# Minibinder side chains at a bacterial phosphatase surface

The starting design is a 67-residue minibinder modelled with its third helix lying against the target, a bacterial serine/threonine-protein phosphatase 1.

Target sequence: MICGFLTATISSLRFWIEILNTGRAKGEMRRVFAIGDIHGCLDQLRILVEKIAVDREDDTLVFVGDYIDRGRRAREVVDYIIRLRNRIKNVVCLLGNHEQMFLRYLEGADEEMYLYNGGRATLFSYGIPVMSAPQERKAAVPEDHLLFFQSLLPYYETENYIFVHAGLLPGLMPGEQNLHDLLWIRQEFISSNYDFGKKVVFGHTPMRRPLIEENKIGIDTGAFAGGNLTCVELPKLIIHQV

Starting binder sequence: GIDVSGMSDADIFALIDELKEKIEASNNSDKDLQQQLVEAFEELVRRSGNPALDDLLQVAKFELSSD

Backbone model:
């Protein structure tokens, strides 16, 4: 027969221990906001960033890549994000396949493929003549913009999430992936239920609605093509769209 | 849906031209014709093996799905 005092004491200790642990876990948990493919859609980007109200000190803002091409305000999107990094402490910018193509174009590689894949809009935005030499192309890009493109990460990993532009080949950890798959993979990743140990947040493949699955969160909702610009707020998994 | 996998490239391009005319004549309201057009382009992109062309195909598929 257990005394009522002993039972109450045990319950109080358990409750107090859980309160202390909850307070510590709360103090270490940080919100992450991930924004999908922008493709020169400055107006949607500005509205979305104002809407989500990122805390300048405590939150992390992640861009999954594809800032440029197709839409008409590519230079201004890059400029806006660079200025955000001056205001928000934790901004992470990933490399998209369109930034890879642009960097190659600046070096004189794969030029026609880039131009047909929406690159003319970016060249116009920077005032880069299509028939220019590579050194002239680089000279037309502001130095802080060139540094921005060169600083883009192939992926970003937190304790609970992996952020990547396109996805991951199932069966390989992020550090084992080749760059091509990180930037270009589609159905091999999207159709897979492979458990990478963390949810994978990605863009690249446009969908009418965010894809929410056990192993992955897709946030490219086709902003350039008349869709919404999507942000996912983590860990609560709140969808913000403009 | 249409199966174009047995057609030559030239025959697929001719089909694409025919489909574009029919879609235009329907004021872009015939979703079956639109889906056939996507499937014809999808096969040509697959034959090319070009990831940049696949990227363009994804934009086209997205735009057609909005109807």
């Amino acid at each position: 027969m257990i005394c009522g005092f002993l039972t109450a004491t045990i319950s109080s200790l358990r409750f107090w221990i859980e309160i202390l642990n909850t307070g510590r876990a709360k103090g270490e948990m940080r919100r992450v906001f991930a924004i999908g493919d922008i493709h020169g859609c400055l107006d949607q980007l500005r509205i979305l960033v104002e809407k989500i109200a990122v805390d300048r000190e405590d939150d992390t803002l992640v861009f999954v890549g594809d800032y440029i091409d197709r839409g008409r305000r590519a230079r201004e999107v890059v400029d806006y994000i660079i200025r955000l990094r001056n205001r928000i402490k934790n901004v992470v910018c990933l490399l998209g396949n369109h930034e890879q193509m642009f960097l190659r174009y600046l070096e004189g590689a794969d030029e026609e493929m880039y131009l047909y894949n929406g690159g003319r809009a970016t060249l116009f935005s920077y005032g880069i003549p299509v028939m220019s030499a590579p050194q002239e192309r680089k000279a037309a890009v502001p130095e802080d913009h060139l540094l921005f493109f060169q600083s883009l990460l192939p992926y970003y990993e937190t304790e609970n999430y992996i952020f990547v532009h396109a996805g991951l080949l199932p069966g390989l950890m992020p550090g084992e992936q080749n760059l091509h798959d990180l930037l270009w993979i589609r159905q091999e990743f999207i159709s897979s239920n492979y458990d990478f140990g963390k949810k994978v947040v990605f863009g690249h493949t446009p969908m009418r609605r965010p894809l929410i699955e056990e192993n992955k969160i897709g946030i490219d909702t086709g902003a350039f093509a008349g869709g919404n610009l999507t942000c996912v707020e983590l860990p609560k998994l709140i969808i913000h769209q403009v | 849906g249409i199966d174009v996998s047995g057609m030559s490239d030239a025959d697929i391009f001719a089909l694409i031209d025919e489909l574009k005319e029919k879609i235009e004549a329907s004021n872009n309201s015939d979703k079956d014709l639109q889906q056939q057009l996507v499937e014809a382009f999808e096969e040509l992109v697959r034959r090319s093996g070009n990831p940049a062309l696949d990227d363009l195909l994804q934009v086209a598929k997205f735009e057609l799905s909005s109807d």

At one end of this helix, binder P51 rests on target H180 and W184, and binder A52 on target M113. Midway along, binder D54, D55 and Q58 meet a largely polar patch that includes target R70 and R186. Farther on, binder F62 and S65 reach the loops around target R208.

All structures and binding effects described here are computed predictions, not measurements. Each mutant is made from, and compared with, the best design so far, called the parent sequence.

## 1. Mutant A52V

Q: Can the A52V mutant out-bind the parent sequence?

A: No, it is predicted to fall short. Binder A52 packs against target M113, and valine adds two methyl groups there. The mutant cannot be placed confidently on the target, so its contacts offer no explanation. Alanine stays for now.

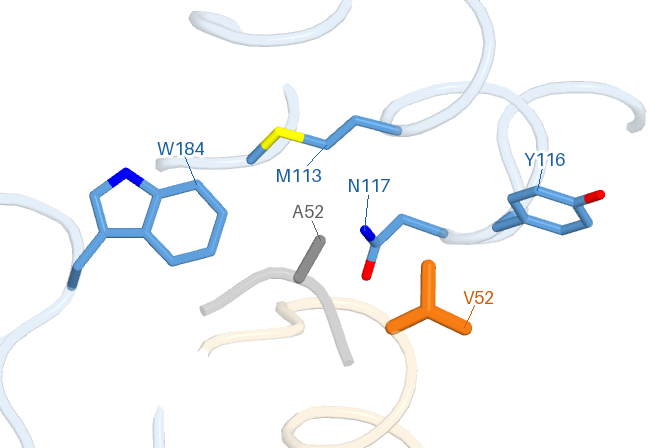
Binder A52V beside target M113, Y116, N117 and W184, with the old side chain gray, the new one orange and target residues blue. Dashes in these pictures mark polar contacts in a single prediction; the discussion ignores those that don't recur across predictions.

## 2. Mutant P51A

Q: True or false: compared with the parent sequence, P51A changes binding very little.

A: False; predicted binding deteriorates. Binder P51, at the start of helix 3, lies against the rings of target H180 and W184. The alanine mutant has no reliable bound arrangement. Proline's ring may supply both a snug surface and backbone rigidity, and it is retained.

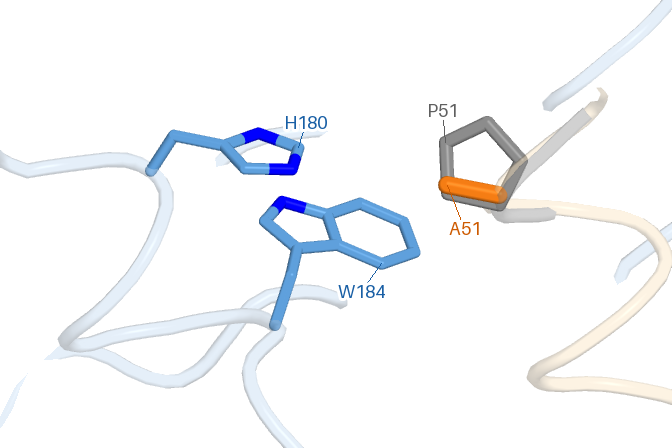
P51A, overlaid on the parent pose, near target H180 and W184.

## 3. Mutant F62N

Q: Sort F62N into one of three bins: stronger binder, weaker binder, or no change.

A: Weaker binder, by prediction. Binder F62 nestles among target P206, M207, R208, T221, G222, A225 and G227, and makes a backbone hydrogen bond with R208. With asparagine, placement is uncertain. A small polar amide is probably a poor substitute for a broad nonpolar ring, so F62 remains.

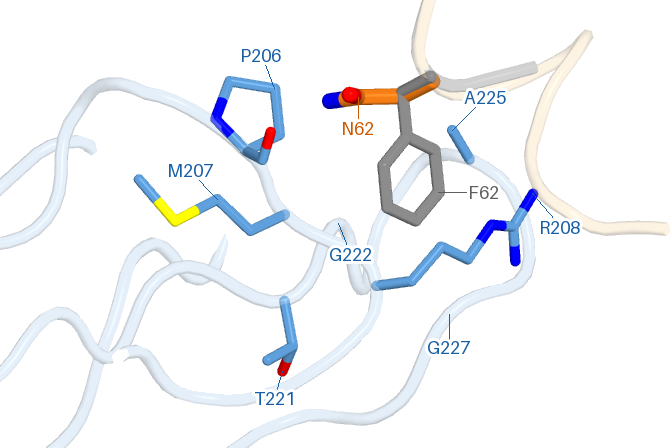
F62N, overlaid on the parent pose, among target P206, M207, R208, T221, G222, A225 and G227.

## 4. Mutant F62P

Q: What does F62P do to affinity for the target?

A: It lowers the predicted affinity, and no convincing complex emerges. Proline is nonpolar, but lacks the reach of phenylalanine into the target loops. It also has no backbone NH and may distort helix 3. The parent sequence stands.

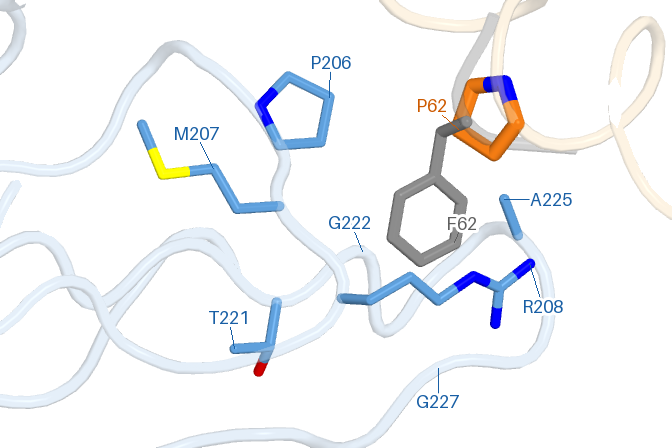
F62P, overlaid on the parent pose, with target P206, M207, R208, T221, G222, A225 and G227.

## 5. Mutant Q58D

Q: Tighter or looser binding after Q58D?

A: Looser, in the model. Binder Q58 packs against target R186 and P206. An acid near arginine sounds attractive, but binder D54 and D55 already pair with R186. The mutant's position is unresolved; the shorter aspartate may lose packing while crowding negative charges together. Q58 is kept.

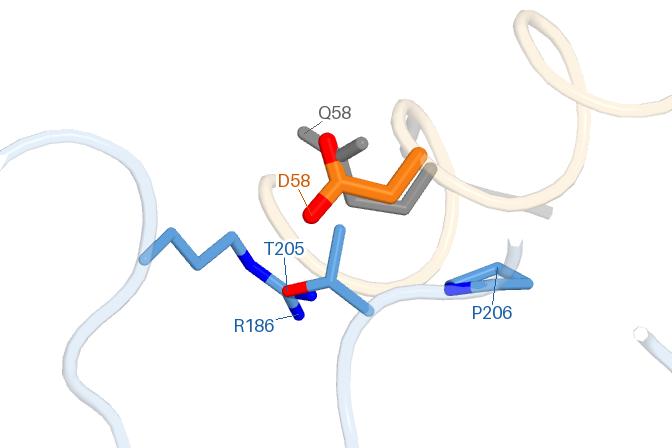
Q58D, overlaid on the parent pose, near target R186, T205 and P206.

## 6. Mutant N50L

Q: Can N50L bind more strongly than the parent sequence?

A: No, the prediction puts it behind and leaves its placement in doubt. Binder N50, in the loop before helix 3, only grazes target M113, which hardly explains the loss. Asparagine often caps the start of a helix, a job leucine's side chain cannot do, so the cause may lie within the binder. The change is dropped.

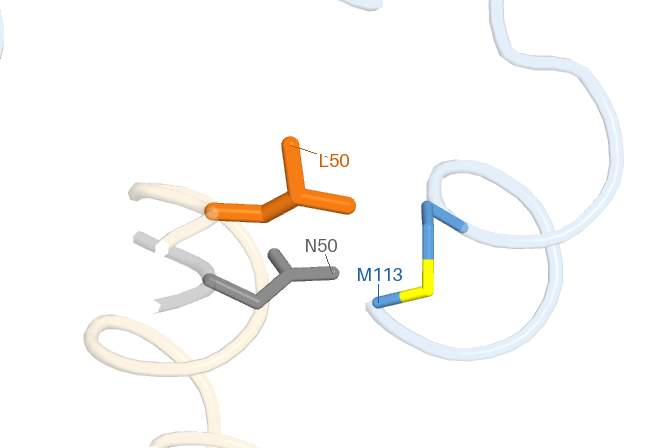
N50L next to target M113.

## 7. Mutant A52G

Q: True or false: A52G makes little difference to binding.

A: False; predicted binding improves greatly. Binder position 52 trades its packing on target M113 for a backbone hydrogen bond to target N117. Binder F13, on helix 1, and L56 also gain packing against target Y116. The binder may be settling into a slightly different seat that recruits these contacts. A52G becomes the parent sequence.

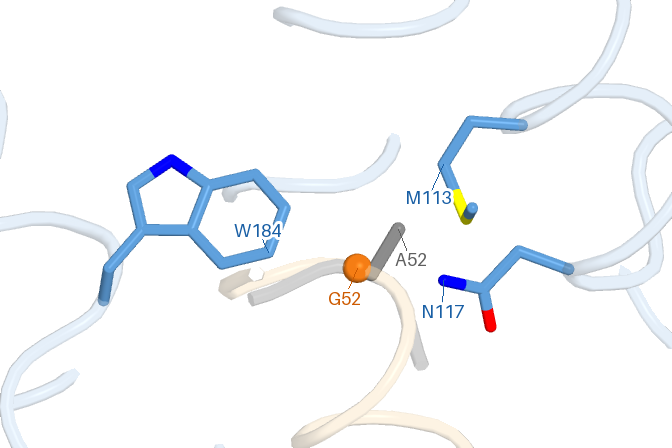
A52G near target M113, N117 and W184.

## 8. Mutant Q58L, F62Y

Q: Is Q58L with F62Y a stronger binder, a weaker binder, or no different?

A: A much weaker binder, as computed, with no dependable pose. Leucine removes the amide of binder Q58 beside target R186 and P206, while tyrosine adds a hydroxyl to the ring lodged in the target loops. Either could upset the fit, and the pair cannot show which matters more. Neither is adopted.

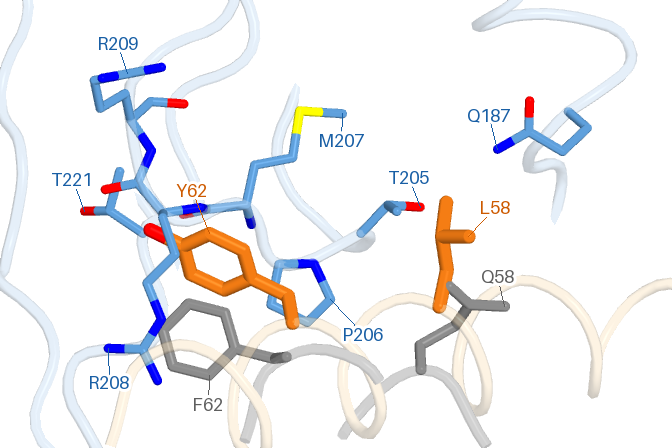
Q58L and F62Y, overlaid on the parent pose, near target Q187, T205, P206, M207, R208, R209 and T221.

## 9. Mutant F62W, S65D

Q: What do F62W and S65D together do to affinity?

A: They lower it sharply in the prediction. Binder S65 only brushes target R208 in this parent sequence, and aspartate could in principle pair with that arginine, but no trustworthy complex forms. Tryptophan may be too large for the space binder F62 occupies, although its effect is not isolated. Both changes are discarded.

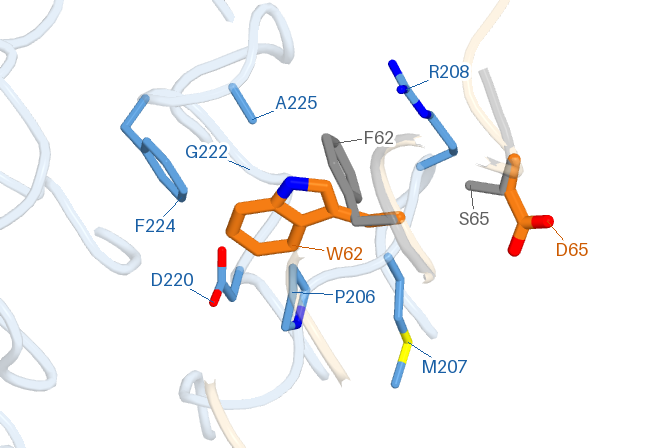
F62W and S65D, overlaid on the parent pose, near target P206, M207, R208, D220, G222, F224 and A225.

## 10. Mutant P51F

Q: Does P51F make binding tighter or looser?

A: Much looser, according to the model. Phenylalanine still packs on target H180 and W184, while binder D55 gains a hydrogen bond to target N97 and loses packing on target N117. These shifts do not readily explain so large a drop. As with alanine, losing proline's shape or rigidity may be the cost. P51 stays.

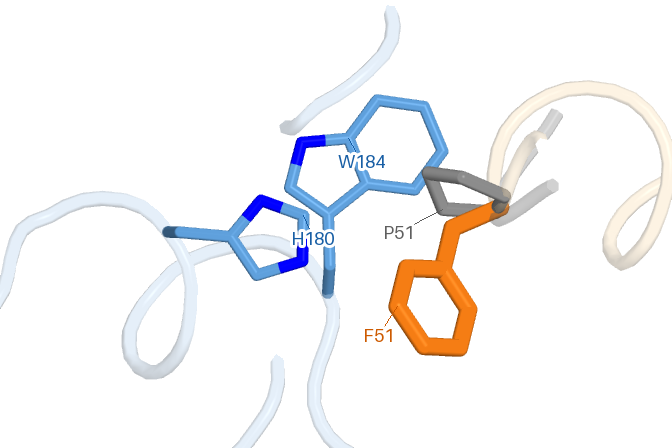
P51F beside target H180 and W184.

## 11. Mutant L56A

Q: Can the L56A mutant outdo the parent sequence?

A: No, its predicted binding is weaker. Binder L56, on helix 3, packs against target Y116 and N117, whereas alanine scarcely reaches them. This patch appears to need a nonpolar side chain long enough to cover it, and L56A is set aside.

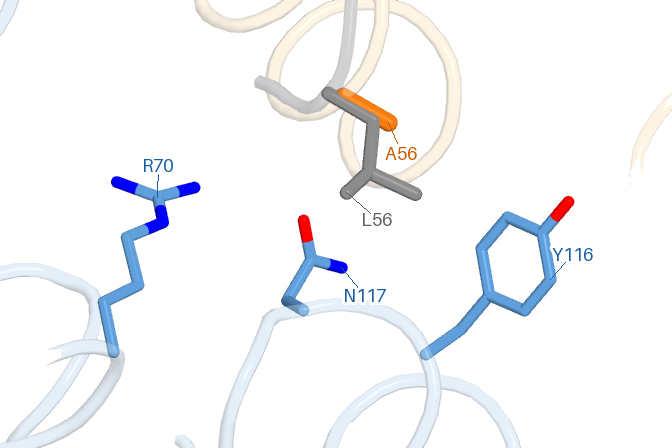
L56A near target R70, Y116 and N117.

## 12. Mutant L56M, S66A

Q: True or false: L56M with S66A leaves binding much as it was.

A: False; computed binding improves. Methionine keeps the packing on target Y116 and N117. Binder position 66, in the tail, skims target R208 before and after, and binder D55 loses its packing on N117. Flexible methionine may fit better than branched leucine, but the contacts do not establish that, and neither change can take sole credit. Both enter the parent sequence.

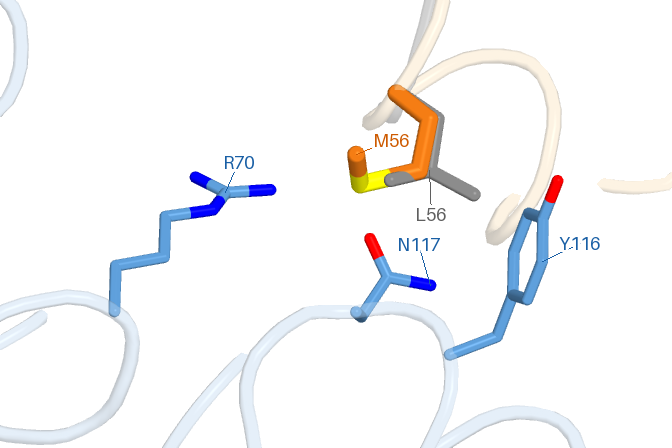
L56M near target R70, Y116 and N117.

## 13. Mutant G52V

Q: Which bin takes G52V: stronger binder, weaker binder, or no change?

A: Stronger binder, by prediction. In place of glycine's backbone hydrogen bond, valine packs against target M101, M113, N117 and W184. Binder D17 gains a hydrogen bond to target Y116, and binder D55 now packs and hydrogen-bonds with N117. Binder F41 and L53 lose their packing on Y116.

Filling this mostly nonpolar hollow plausibly helps, and V52 is carried forward. Yet valine here fares worse than the starting design in mutant 1. The two mutants differ only by L56M and S66A, so valine's value appears to depend on that background.

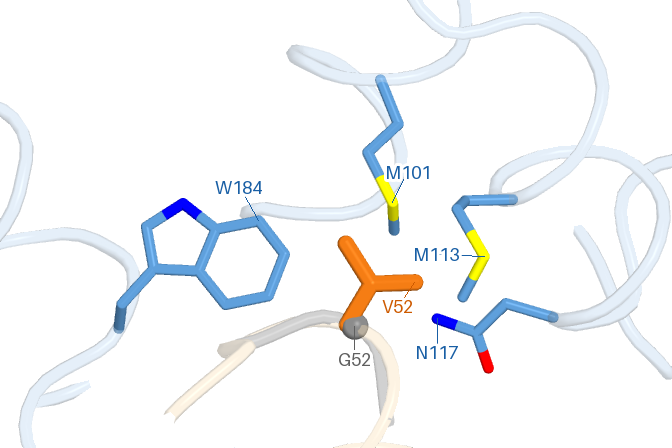
G52V among target M101, M113, N117 and W184.

## 14. Mutant P51L, L53V

Q: What happens to affinity with P51L and L53V?

A: Predicted affinity falls steeply, and the binder cannot be positioned with confidence. Binder P51 had been resting on target H180 and W184, and binder L53 on target M113. The result agrees with the other proline replacements, but the shorter valine at 53 may contribute too. Neither change survives.

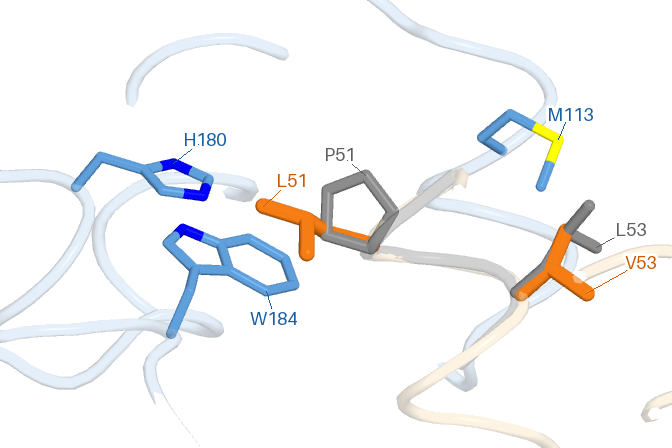
P51L and L53V, overlaid on the parent pose, near target M113, H180 and W184.

## 15. Mutant V52H, E63T

Q: Tighter or looser after V52H and E63T?

A: Looser, as modelled. Histidine keeps valine's contacts with target M101 and M113 but loses N117 and W184, and binder P51 slips off target H180. Binder position 63 stays at the fringe of target R208 and A225. The lost packing suggests that a polar ring fits the hollow poorly, though E63T is not ruled out. The parent sequence holds.

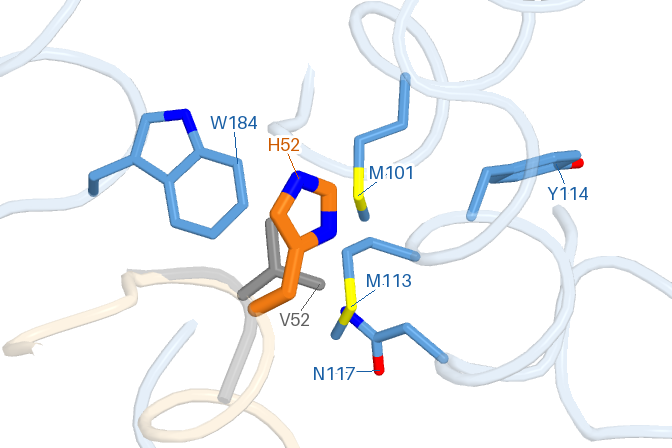
V52H near target M101, M113, Y114, N117 and W184.

## 16. Mutant F62N, E63K

Q: Can F62N with E63K out-bind the parent sequence?

A: No, it is predicted to fall far short, with no credible placement. The binder again loses the ring that packs into the target loops, a change already unfavorable alone in mutant 3. Lysine at 63 also brings positive charge near target R208, which may add to the loss. Both changes are rejected.

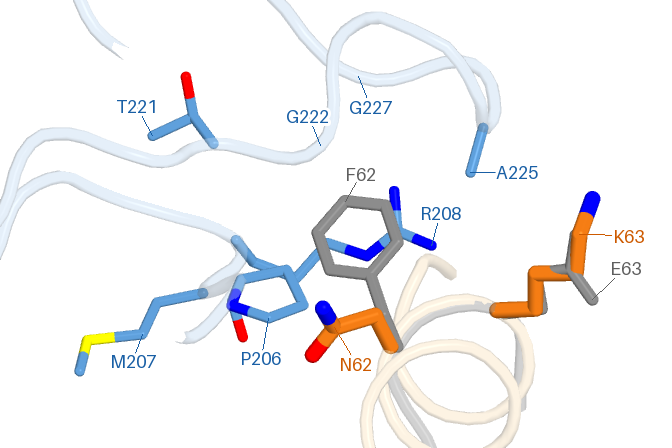
F62N and E63K, overlaid on the parent pose, with target P206, M207, R208, T221, G222, A225 and G227.

## 17. Mutant N50D

Q: True or false: N50D changes binding very little.

A: True, as far as the prediction goes. Aspartate, like asparagine, makes only glancing contact with target M113. Both can cap a helix, which may explain why this change is tolerated when leucine is not. With no clear gain, N50 remains.

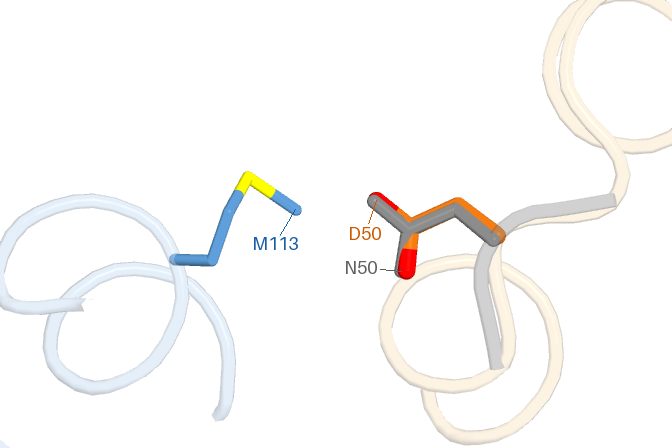
N50D next to target M113.

## The best design and what the target favors

The best design is mutant 13, which differs from the start by A52V, L56M and S66A. Its interface is confidently modelled, and its predicted binding is far better than that of the starting design.

Final binder sequence: GIDVSGMSDADIFALIDELKEKIEASNNSDKDLQQQLVEAFEELVRRSGNPVLDDMLQVAKFELSAD

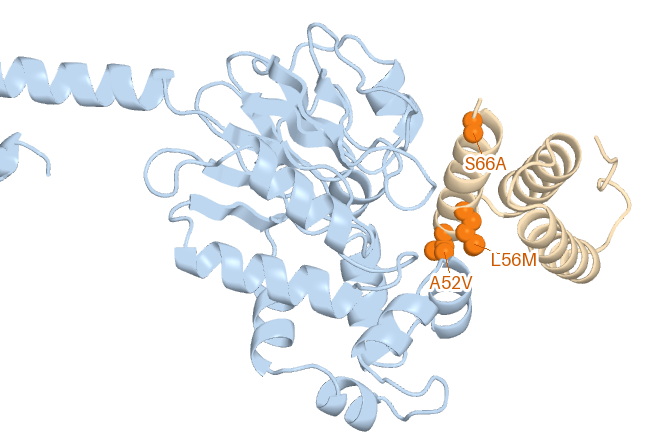
The whole final complex, with the target pale blue, the binder pale orange and side chains that differ from the start as orange spheres.

The predictions favor two nonpolar anchors on helix 3. One is binder P51 with V52, against target H180, W184, M101 and M113, although valine is favored only alongside M56 and A66. The other is binder F62, in the loops around target P206 and A225. A long nonpolar side chain at binder 56 covers target Y116 and N117, and binder F13 and D17 meet Y116 from helix 1.

Between the anchors, the models retain binder D54 and D55 in salt bridges with target R186, with D55 also reaching target R70; neither acid is tested by substitution. Binder Q58 packs beside them, V59 rests on target F224, and S65 hydrogen-bonds to target R208. Binder position 50 accepts asparagine or aspartate.

The predictions argue against replacing binder P51 or F62, shortening 56 to alanine, or placing aspartate at 58 or leucine at 50. Histidine at 52, leucine at 58 and larger aromatics at 62 also look unpromising, though each is seen only with a second change.